# An antibody Fv against a Methylophaga transcriptional regulator

The target is a transcriptional regulator from an unclassified Methylophaga, or possibly one domain of it.

Target sequence: MKPVNPIDKAIKLAGSQTELARLSDISQAAIWKMAKGHSRCSAESAVKIEKALNGAITRHELRPDLFDAVTAA

Starting Fv, numbered sequentially along each chain: VH: EVQLQQSGPELVKPGASVKMSCKASGYIDPEGQMHWVKQKPGQGLEWIGYIQPLSNITKYNEKFKGKATLTSDKSSSTAYMELSSLASEDSAVYYCARTDVDGQIKYWGQGTLVTVSA VL: NIMMTQSPSSLAVSAGEKVTMSCKSSQSLYDDYTDKYSLAWYQQKPGQSPKLLIYWASTRASGVPDRFTGSGSGTDFTLTISSVQAEDLAVYYCHQNLDGHTFGGGTKLEIK

All structures and effects on binding described here are a model's predictions, presumably reasonable but not measured.

## The contacts around target K12 and K36

The first variant, VH D100S with VL D35E, is predicted to bind better and becomes the working design. In CDR-H3, VH D100 only grazes the target's K12, and serine makes no lasting contact. In CDR-L1, the longer VL E35 preserves the salt bridge to target K36. These contacts do not explain the gain, and neither mutation can be credited alone.

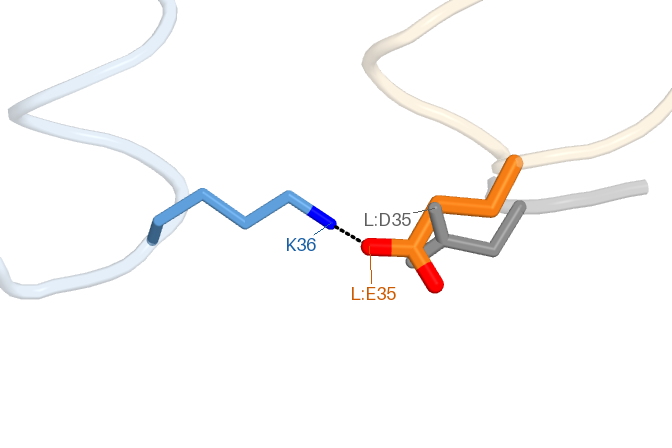
VL D35E beside target K36, with the old side chain in gray, the new one in orange and target residues in blue. Only one of the repeated predictions is pictured each time, with dashes for its possible hydrogen bonds; the text follows the consensus of the predictions, so the two can differ.

With VH E31L, predicted affinity rises sharply, and the mutation is kept. This CDR-H1 position lies against target K9, K12 and L13 both before and after, while VH I57 regains a contact with target L23. Nearby lysines might seem to call for an acid, but the glutamate forms no salt bridge with them. Leucine probably better suits their hydrocarbon stems and the adjacent L13.

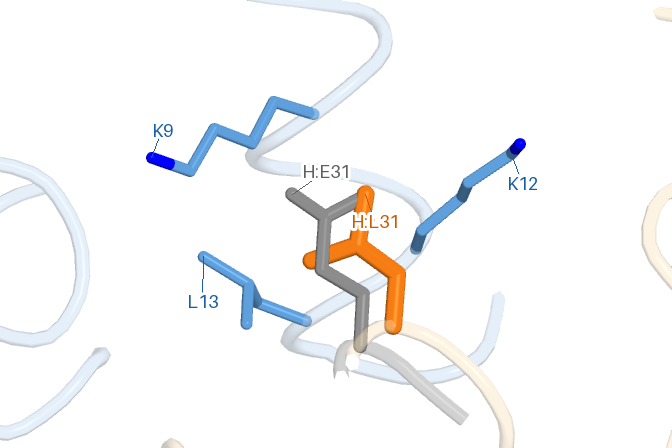
VH E31L against target K9, K12 and L13.

VL Y33N is predicted to weaken binding greatly and is discarded. The tyrosine hydrogen-bonds to target D8, packs against I11, Q17 and A35, and bonds through its backbone to K36. Asparagine touches only target Q17 and W32, and neighboring VL D32 loses its hold on W32. The small amide seems unable to span the surface that tyrosine covers.

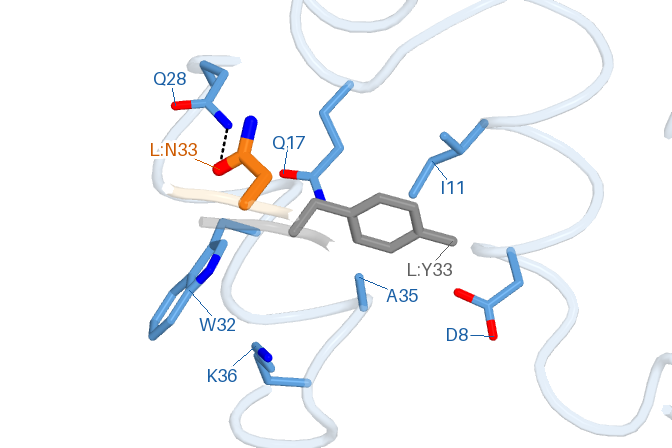
VL Y33N among target residues including D8, I11, Q17, A35 and K36.

Predicted binding improves with VH V101E/G103M plus VL D32N, which together join the working design. Where valine merely brushed target K12, VH E101 makes a backbone hydrogen bond to it. VH M103 also rests against that lysine, which glycine did not steadily reach. VL N32 retains the aspartate's hydrogen bonds to target Q17 and W32 and its packing on W32. Closer engagement of K12 is a plausible cause, though no mutation is tested separately.

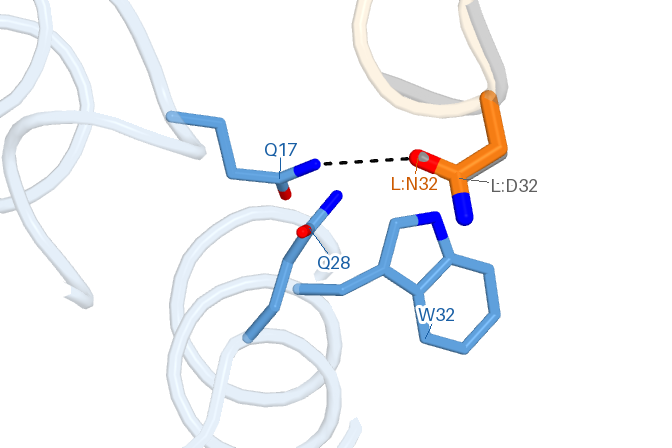
VL D32N with target Q17, Q28 and W32.

## CDR-H2 and CDR-L1 on either side of the site

VH Q52M with VL Y33N is predicted to be strongly deleterious, so the working design stands. The model cannot place this variant reliably, leaving no new contacts to read. VH Q52 normally rests on target L13, but since VL Y33N alone is already costly, the methionine's effect is unknown.

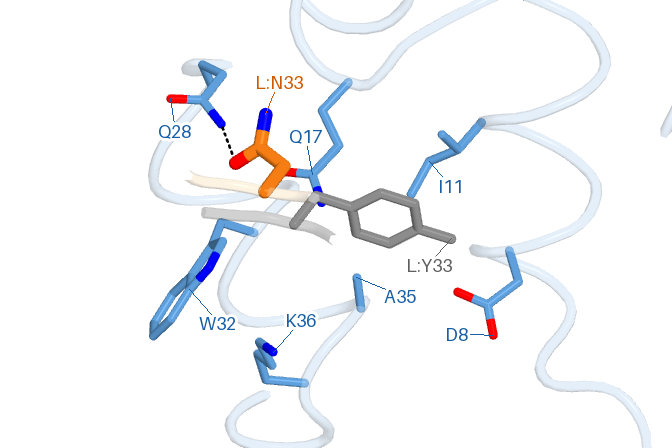
VL Y33N with target residues including D8, I11, Q17 and K36.

VH Q52E alone also lowers predicted affinity steeply and is dropped. Again, no dependable complex emerges. Glutamate is nearly the same shape as glutamine, so the likely problem is a charge placed against the nonpolar target L13, where shedding its water would be costly.

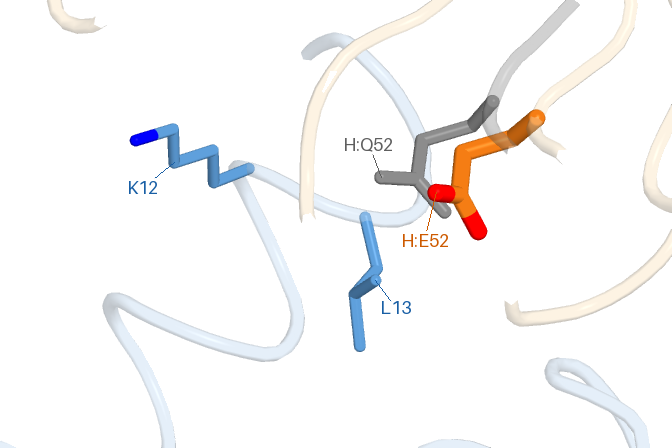
VH Q52E near target K12 and L13.

The variant pairing VH S55Y with VL Y33F is predicted to bind far worse and is set aside. VL F33 still covers target I11, Q17 and A35, but the hydrogen bonds to D8 and K36 disappear. VH Y55 packs against target L13 and A56 and keeps its backbone bond to N54, yet loses serine's bond to the L13 backbone. Both sites retain packing at the expense of polar contacts, and either could account for the decline.

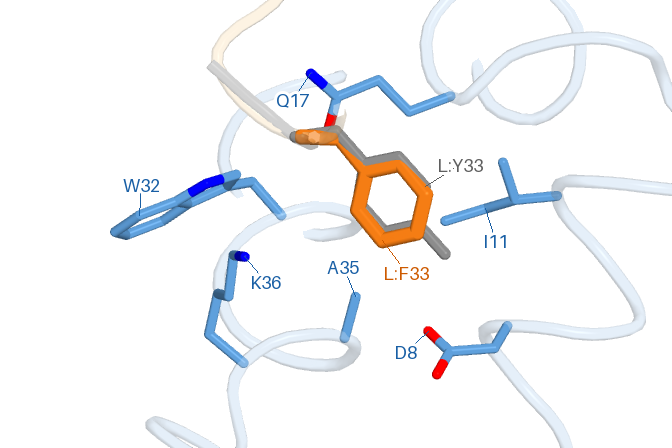
VL Y33F with target residues including D8, I11, A35 and K36.

For VH L54D/S55E/I57F, predicted binding is greatly reduced, and none of the mutations is retained. The original residues gather on the target patch formed by L13, A14, L23 and L53. The variant docks differently: VH D54 and E55 form salt bridges with target R40 and R63, respectively, and VH F57 meets L66 and F67. The acids probably suit the original hydrophobic patch poorly, and new salt bridges elsewhere need not mean a better design.

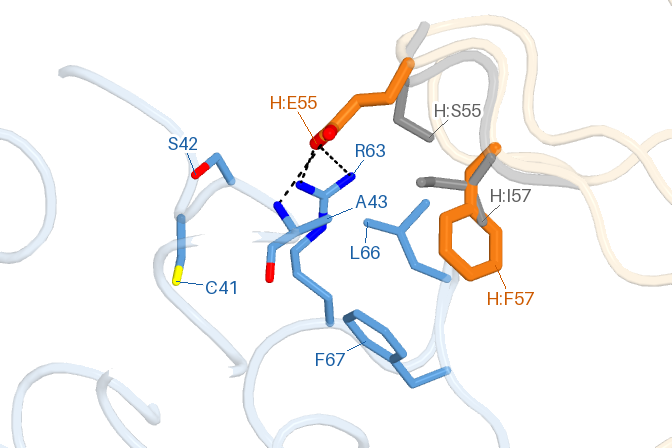
VH I57F and S55E near target A43, R63, L66 and F67, with the old binder laid onto the new pose.

On its own, VH I57F is predicted to weaken binding, so isoleucine stays. It nestles among target A14, L23 and L53, whereas phenylalanine touches E19 and L23. VH S55 also loses its bond to the target's L13 backbone. The site appears to select for shape as well as hydrophobicity.

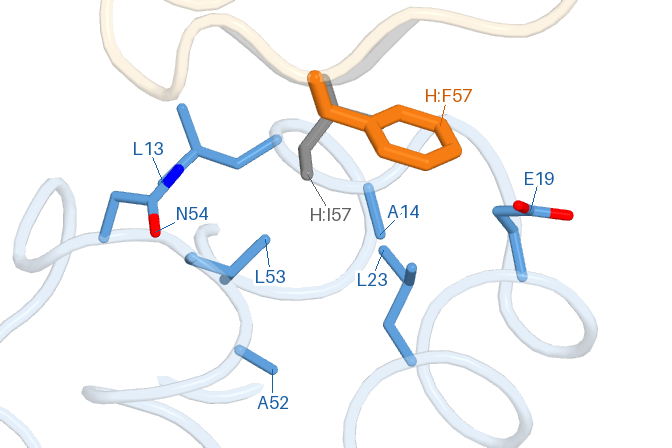
VH I57F among target residues including A14, E19, L23 and L53.

Predicted affinity falls heavily with VH L31F/S55Q plus VL Y33R, and the variant is rejected. It has no trustworthy docked structure. The mutations alter the packing on target K9, K12 and L13, enlarge the hydrogen-bonding serine and put a positive charge near target K36, but their effects cannot be separated.

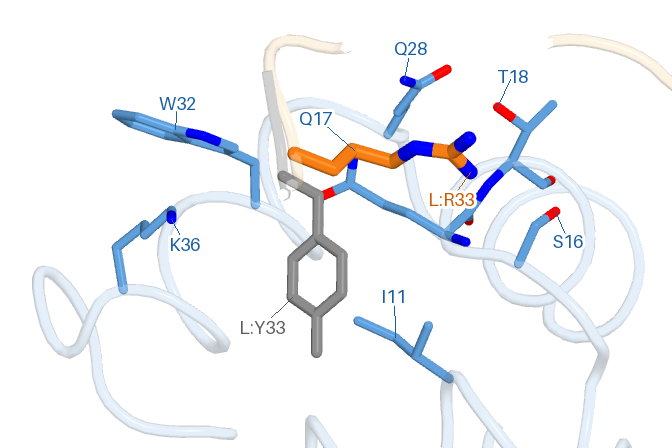
VL Y33R near target I11, Q17, W32 and K36, with the variant laid onto the earlier design's pose.

## The surface around target L13, A14 and E19

VH Y50W is predicted to be roughly neutral, and the working design keeps tyrosine. VH Y50 hydrogen-bonds to the target's A14 backbone and lies against G15, while tryptophan simply packs on A14. Nearby contacts rearrange: VH S55 lets go of target L13, VH Q33 switches its backbone partners from G15 to K12 and L13, and VH D29 gains a salt bridge to K12. These gains and losses may cancel.

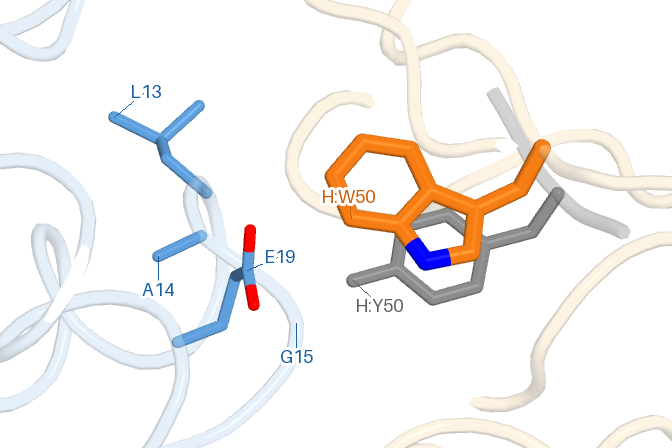
VH Y50W with target L13, A14, G15 and E19.

VH I57L/K59W with VL E35R is predicted to bind much worse and is not carried forward. Of isoleucine's partners, VH L57 keeps only target L53. VH W59 leans on target E19 without lysine's salt bridge, and VL R35 replaces attraction to target K36 with like charges close together. Lost charge pairing and thinner packing could both contribute.

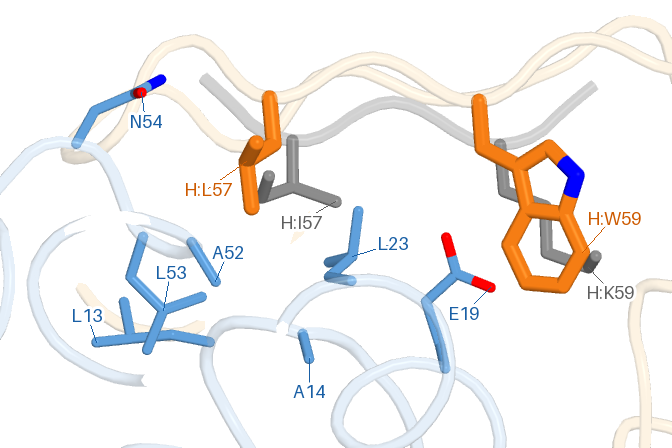
VH I57L and K59W with target residues including A14, E19, L23 and L53.

Predicted binding drops substantially for VH Y50V/S55F/K59Q, leaving the working design as it is. The Fv shifts on the target. VH V50 has no consistent partner, VH F55 moves to target E44 and V47, and VH Q59 touches V70 instead of pairing with E19. Removing several polar anchors together probably unseats CDR-H2.

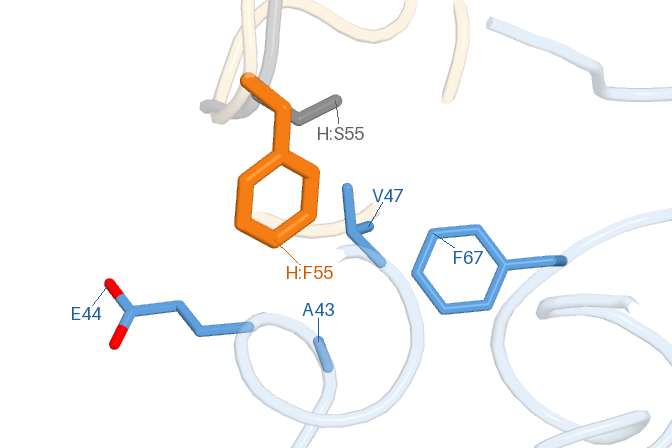
VH S55F near target A43, E44, V47 and F67, with the old binder laid onto the new pose.

VH Y50F/L54F/I57K is predicted to be highly deleterious and is not adopted. With no reliable placement, any explanation rests on the old contacts. VH F50 lacks the hydroxyl that can bond to the target's A14 backbone, VH F54 adds bulk at L13, and VH K57 brings charge to a hydrophobic site.

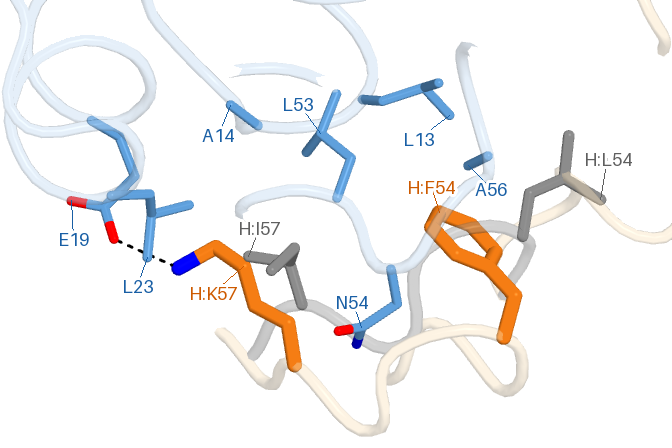
VH I57K and L54F with target residues including L13, A14, L23 and L53.

With VH L31E/L54W plus VL N32F, predicted affinity falls a long way, and the variant is passed over. Its binding mode is unresolved. Restoring VH E31 undoes an earlier predicted gain, tryptophan may crowd target L13, and phenylalanine cannot make the side-chain hydrogen bond to target Q17. Individual contributions remain uncertain.

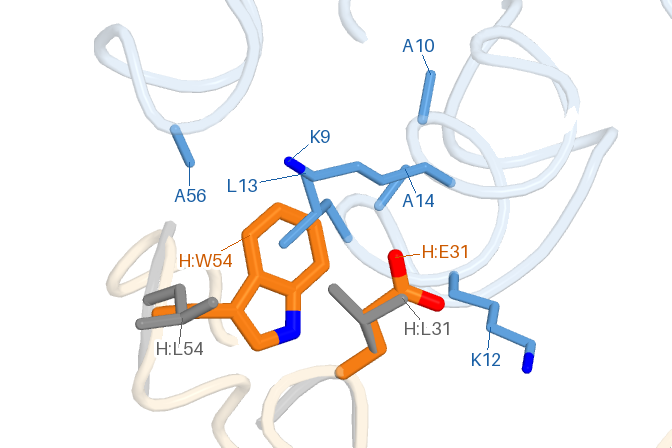
VH L31E and L54W near target K9, K12, L13 and A14, with the variant laid onto the earlier design's pose.

## The interface as a whole

The best design carries VH E31L/D100S/V101E/G103M and VL D32N/D35E. It is predicted to bind far better than the starting Fv, with a confidently modelled interface.

Final sequence: VH: EVQLQQSGPELVKPGASVKMSCKASGYIDPLGQMHWVKQKPGQGLEWIGYIQPLSNITKYNEKFKGKATLTSDKSSSTAYMELSSLASEDSAVYYCARTSEDMQIKYWGQGTLVTVSA VL: NIMMTQSPSSLAVSAGEKVTMSCKSSQSLYDNYTEKYSLAWYQQKPGQSPKLLIYWASTRASGVPDRFTGSGSGTDFTLTISSVQAEDLAVYYCHQNLDGHTFGGGTKLEIK

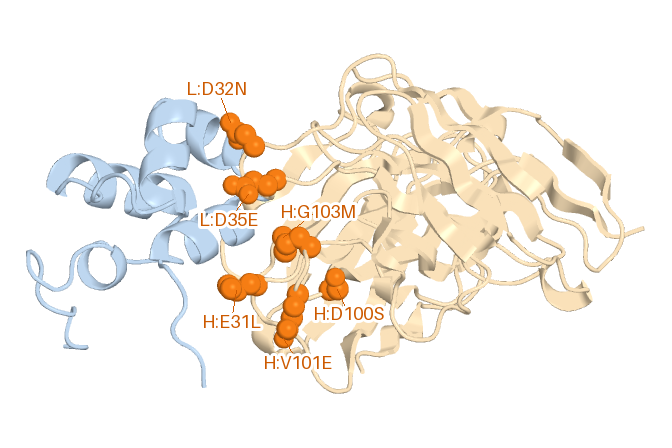
The final complex, with the target in pale blue, the binder in pale orange and side chains that differ from the start as orange spheres.

Single mutations give the clearest guidance. The predictions favor leucine over glutamate at VH 31, against target K9, K12 and L13, and tyrosine over asparagine at VL 33, spanning target D8, I11, Q17 and A35. They prefer neutral glutamine at VH 52 beside target L13, and isoleucine at VH 57 among target A14, L23 and L53. VH 50 accepts either tyrosine or tryptophan.

Less directly, because the evidence comes from combined mutations, they favor leucine at VH 54, a small hydrogen-bonding serine at VH 55, and VH E101 and M103 around target K12. They also support a small polar side chain at VL 32 for target Q17, and opposite charges at the edges: VH K59 for target E19 and an acid at VL 35 for target K36.

The changes to avoid, by these predictions, are charge on the target's L13 patch, an aromatic ring at VH 57, loss of the VL 33 tyrosine, and probably bulk at VH 55 or disruption of the edge salt bridges.